Editing a minibinder against an Rrf2 family protein

The target was an Rrf2 family protein: MNNLRFATLTHILLLLHSFKNEWLSSEWIAGSIYINAAIVRKELSVLHKKGFVETKKGKEGGYQLKIAADKILLSDVMKMVLLDGKIIDKKNNPNPECIIGKQINEKLDTLYQNINQQVFDYLNGQTLENFYQTFNK

The starting binder was: SEMELFMLLLKMIGLAAEYNRLKKAGKLTPAEDAAYLAQARRDWERYQELFREVVEEARREEEEERRQ

All structures and binding effects described here were predicted by computation, and none was measured.

1. The first candidate changed binder glutamate 2, which lay in the first helix against the target's Met1, to glutamine. Predicted affinity increased, and this became the current lead. Gln2 rested on target Leu4 instead. A neutral amide may suit those nonpolar neighbours, though the shift in contact is a thin explanation.

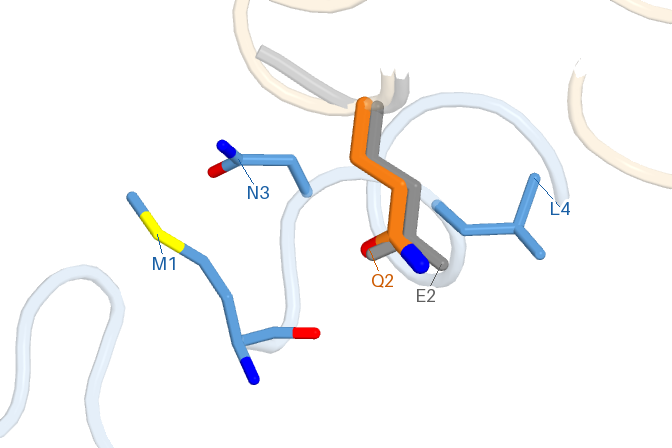
Glutamate 2 to glutamine, with the old side chain gray, the new one orange, and target Met1, Asn3 and Leu4 blue. These views use one predicted model apiece and draw its polar contacts as dashes; the text goes by what most predictions agree on, which may be fewer bonds.

2. Binder glycine 14, which grazed target Tyr122 from the first helix, was changed to alanine. The candidate underperformed the current lead in silico and was dropped. It could not be placed reliably on the target, so a shortage of room for the methyl group remained a conjecture.

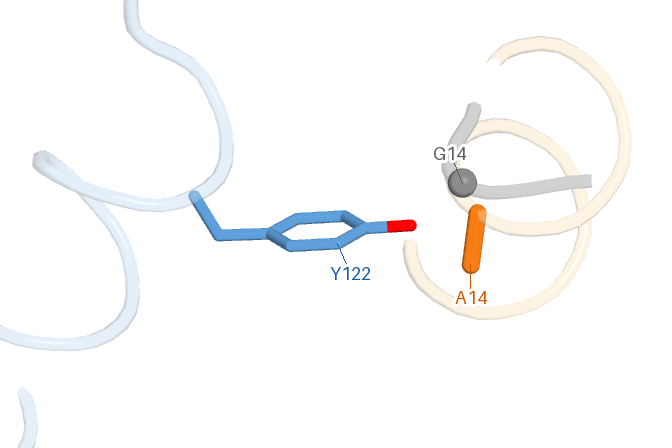
Glycine 14 to alanine, beside target Tyr122.

3. Alanine 16 to asparagine altered a first-helix binder residue that sat against target Phe131 and Thr134. The edit was predicted to impair binding and was discarded. No dependable bound structure emerged, but a larger, polar group plausibly fitted poorly beside the aromatic ring.

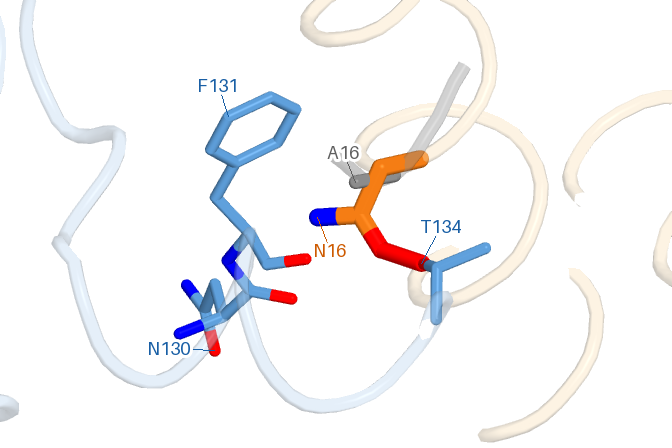
Alanine 16 to asparagine, with target Asn130, Phe131 and Thr134.

4. In the binder's second helix, leucine 37, which touched target Thr134, was changed to isoleucine. Predicted affinity decreased, and leucine stayed. The modelled arrangement was uncertain, leaving no contacts to explain why moving the side chain's branch mattered.

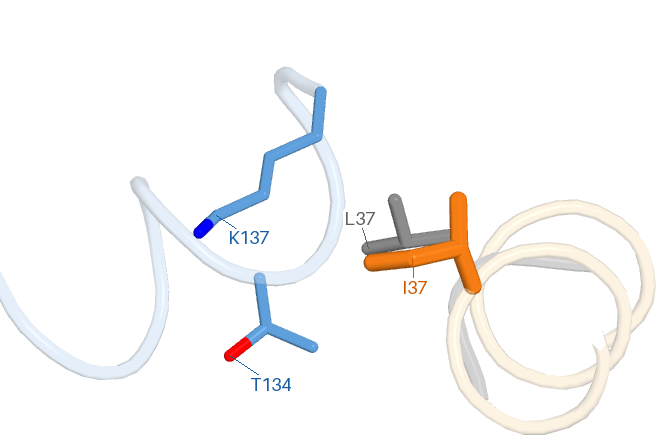
Leucine 37 to isoleucine, near target Thr134 and Lys137.

5. Farther along that helix, binder valine 55, in contact with target Ile35, was changed to tyrosine. This candidate outperformed the current lead in silico and replaced it. On the target, Tyr55 kept Ile35, reached Leu4 and Ile39, and hydrogen-bonded to the backbone of Asn36. The ring probably covered a hydrophobic patch too wide for valine, while its hydroxyl found a polar partner.

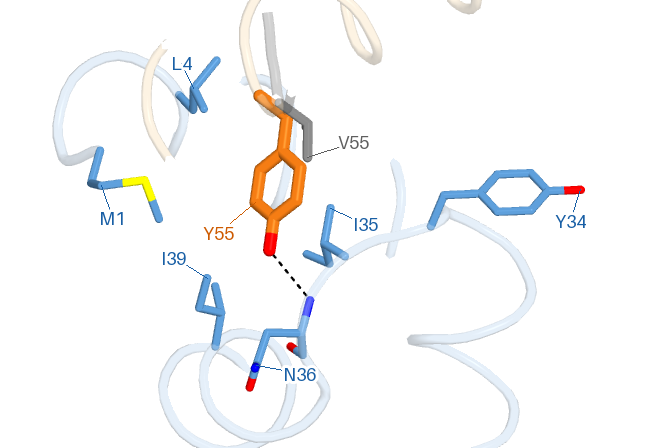
Valine 55 to tyrosine, among target Leu4, Ile35, Asn36 and Ile39.

6. Asparagine 20 to serine shortened a first-helix binder residue that hydrogen-bonded to the backbone of target Asn130. The edit was predicted to be harmless but brought no gain and was not kept. Ser20 merely brushed Asn130, suggesting that the lost bond had contributed little.

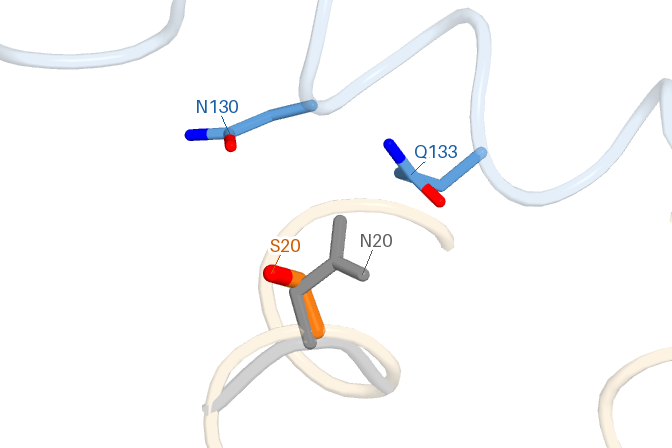
Asparagine 20 to serine, near target Asn130 and Gln133.

7. Binder valine 54, which met target Leu4 from the second helix, was changed to isoleucine. Predicted affinity held about level, and the current lead stood. Ile54 met the same residue, so the extra carbon apparently found little more to cover.

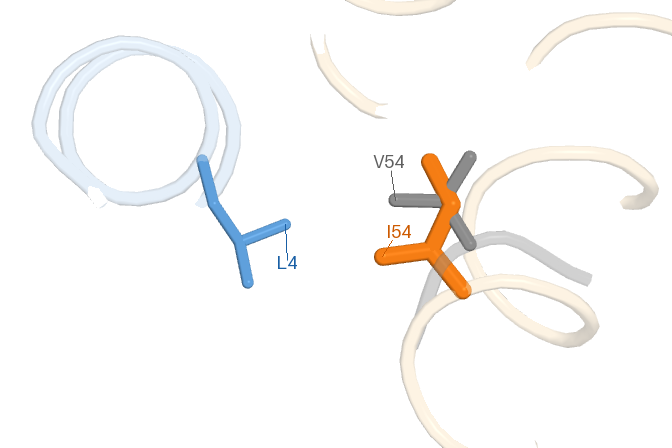
Valine 54 to isoleucine, beside target Leu4.

8. Lysine 11 to tryptophan replaced a first-helix binder residue that only skimmed target Tyr122. The candidate roughly matched the current lead in silico and was set aside. Trp11 also made just glancing contact, perhaps because this position lay too far toward the rim for the rings to stack.

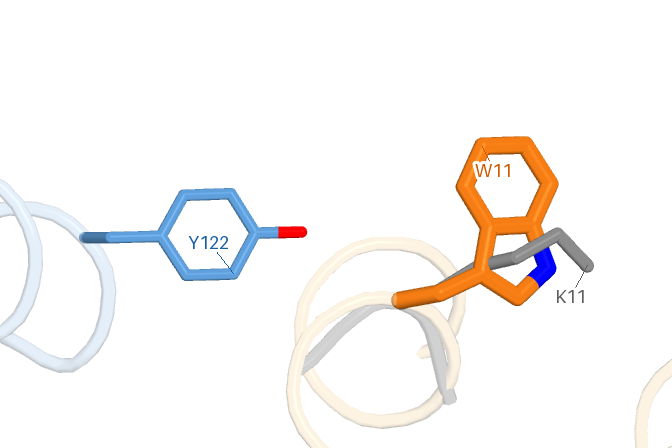
Lysine 11 to tryptophan, beside target Tyr122.

9. Binder isoleucine 13, nestled from the first helix among target Phe6, Leu74, Leu123, Gln126 and Phe131, was changed to valine. The edit was predicted to be harmful and was rejected. Val13 no longer reached target Phe6 or Leu123, and binder Ala17 lost touch with target Gln126. The shorter side chain probably underfilled a largely hydrophobic pocket.

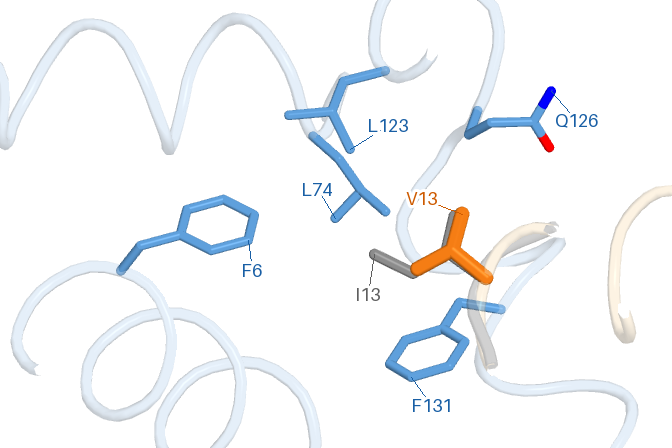
Isoleucine 13 to valine, among target Phe6, Leu74, Leu123, Gln126 and Phe131.

10. Tyrosine 47 to phenylalanine removed a hydroxyl from the binder's second helix. The tyrosine had lain against target Ala7 and His11 and hydrogen-bonded to the Ala7 backbone. Predicted affinity increased greatly, making this the current lead. Phe47 kept both neighbours without the hydrogen bond. A hydroxyl must shed water to enter an interface, and here that cost may have exceeded what the bond repaid.

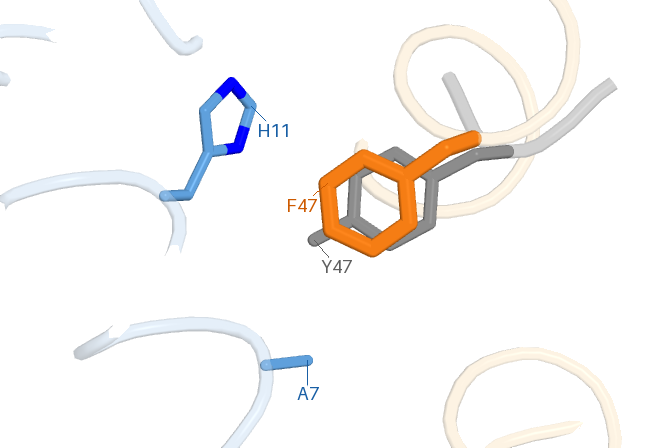
Tyrosine 47 to phenylalanine, with target Ala7 and His11.

11. In the first helix, binder leucine 9, which contacted target Phe6, Ala7, Thr10 and Phe131, was changed to isoleucine. Predicted binding was essentially unchanged, and leucine was retained. Ile9 preserved all those contacts, suggesting that the site accepted either shape at equal hydrophobic bulk.

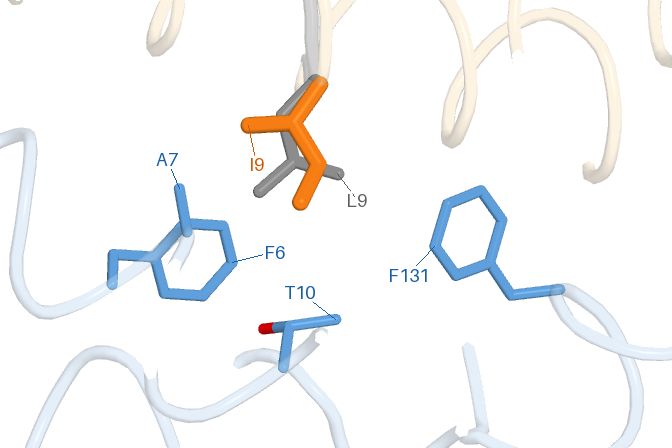
Leucine 9 to isoleucine, among target Phe6, Ala7, Thr10 and Phe131.

12. Leucine 9 to valine put a smaller binder residue among those same target neighbours. This candidate underperformed in silico and was not carried forward. Val9 held target Phe6 and Ala7 but lost Thr10 and Phe131. Elsewhere, binder Met3, Gly14 and Leu37 gained interactions with target Ile88, Tyr122 and Lys137, respectively, which apparently did not offset valine's shorter reach.

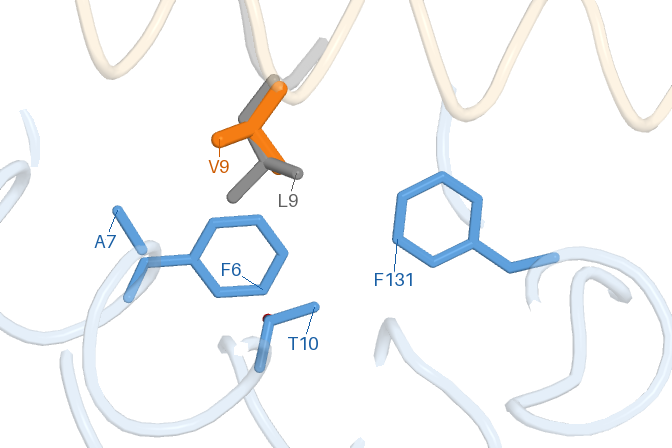
Leucine 9 to valine, among target Phe6, Ala7, Thr10 and Phe131.

13. Binder phenylalanine 47, whose ring lay against target Ala7 and His11, was changed to lysine. The edit was predicted to impair binding severely, so phenylalanine remained. Lys47 hydrogen-bonded to His11 but gave up the ring's packing. Other contacts shifted both ways: binder Phe51 gained target Leu4, for example, while binder Leu9 lost target Thr10. As with tyrosine, a hydrogen bond seemed poor compensation for bringing a polar group into this site.

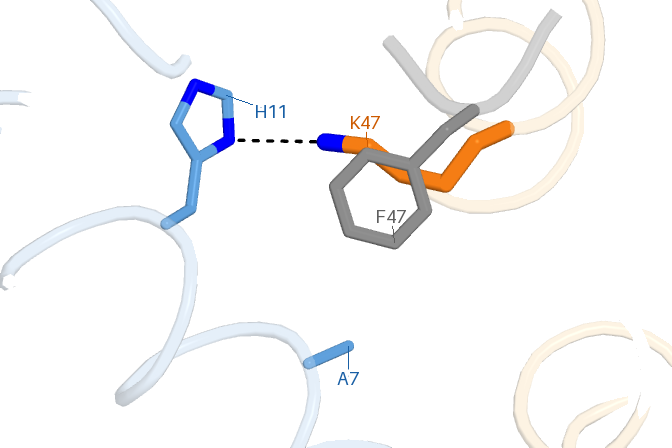
Phenylalanine 47 to lysine, with target Ala7 and His11.

14. Glycine 14 to leucine added a branched side chain where the binder lightly touched target Tyr122. Predicted affinity decreased sharply, and glycine was kept. Leu14 pressed against Tyr122, but binder Leu10 lost its packing and backbone hydrogen bond with that residue, and binder Tyr19 parted from target Thr134. Together with the alanine result, this suggested that a side chain here obstructed the helix's close approach.

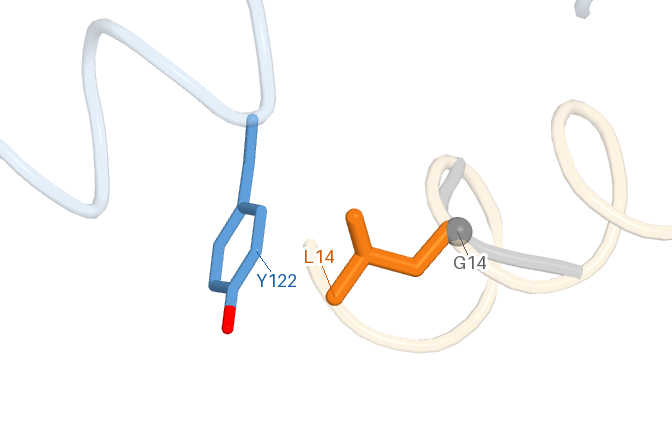
Glycine 14 to leucine, beside target Tyr122.

15. Binder alanine 40, which rested on target Thr134 from the second helix, was changed to glycine. The edit was predicted to be helpful and joined the current lead. Gly40 made only faint contact with target Thr134 and Phe135, but binder Met3, Asn20 and Arg41 now settled against target Ile88, Asn130 and Phe135, respectively. Removing the methyl may have allowed closer seating, outweighing glycine's usual cost to a helix.

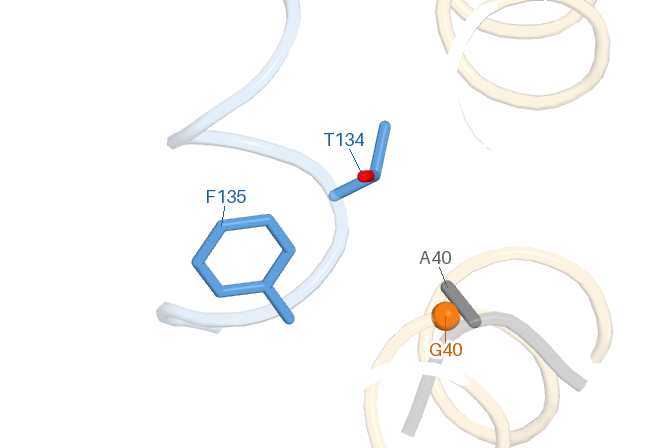
Alanine 40 to glycine, near target Thr134 and Phe135.

16. Glutamine 2 to glutamate restored the binder's original residue at a position that now touched target Met1 and Leu4. Predicted affinity scarcely moved, and glutamine stayed. Glu2 kept Leu4 but not Met1. Glutamine's earlier advantage thus seemed to depend on the rest of the design, for reasons the contacts did not reveal.

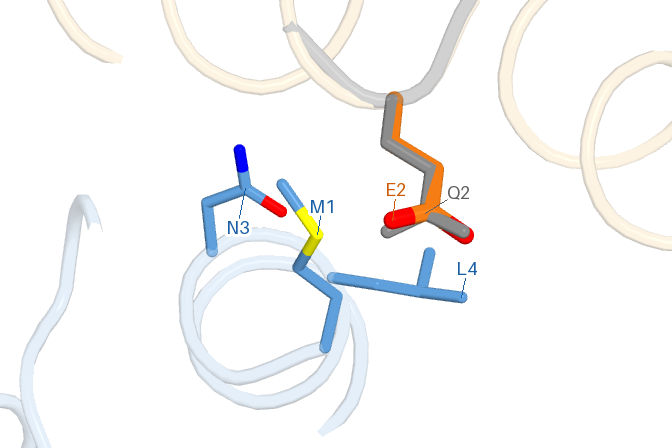
Glutamine 2 to glutamate, near target Met1, Asn3 and Leu4.

The best design was candidate 15, which combined glutamate 2 to glutamine, alanine 40 to glycine, tyrosine 47 to phenylalanine and valine 55 to tyrosine. It far outperformed the starting binder in silico, and its interface was modelled with confidence.

Its sequence was: SQMELFMLLLKMIGLAAEYNRLKKAGKLTPAEDAAYLAQGRRDWERFQELFREVYEEARREEEEERRQ

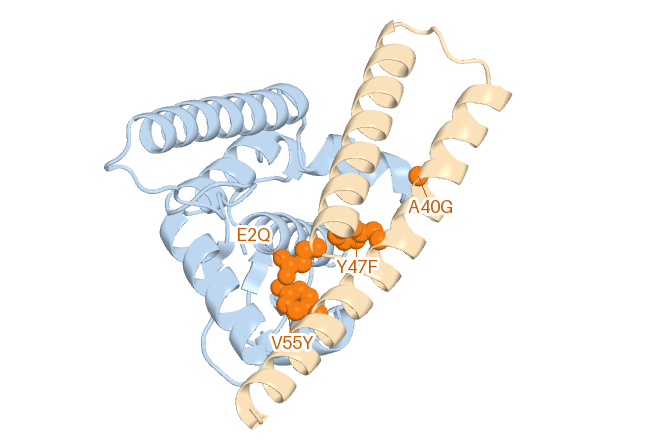
The whole final complex, with the target pale blue, the binder pale orange, and side chains that differ from the start as orange spheres.

For this target, the predictions favored a mostly hydrophobic face spread across both binder helices. In the first, Phe6, Leu9, Leu10 and Ile13 covered the target surface around its Phe6, Val119 and Phe131. Binder position 9 called for leucine or isoleucine, and position 13 preferred isoleucine to valine. In the second helix, the predictions favored a plain aromatic ring at 47, against target Ala7 and His11, and tyrosine at 55, spanning target Leu4, Ile35 and Ile39. Binder Trp44 and Phe51 also made broad contact but, like its Phe6 and Leu10, were never varied.

Where the binder ran close to the target, small residues were favored: glycine at 14 and 40, and alanine at 16. The predictions argued against adding bulk at 14 or 16, shortening 9 or 13 to valine, placing isoleucine at 37, or accepting a polar or charged group at 47 for the sake of a hydrogen bond.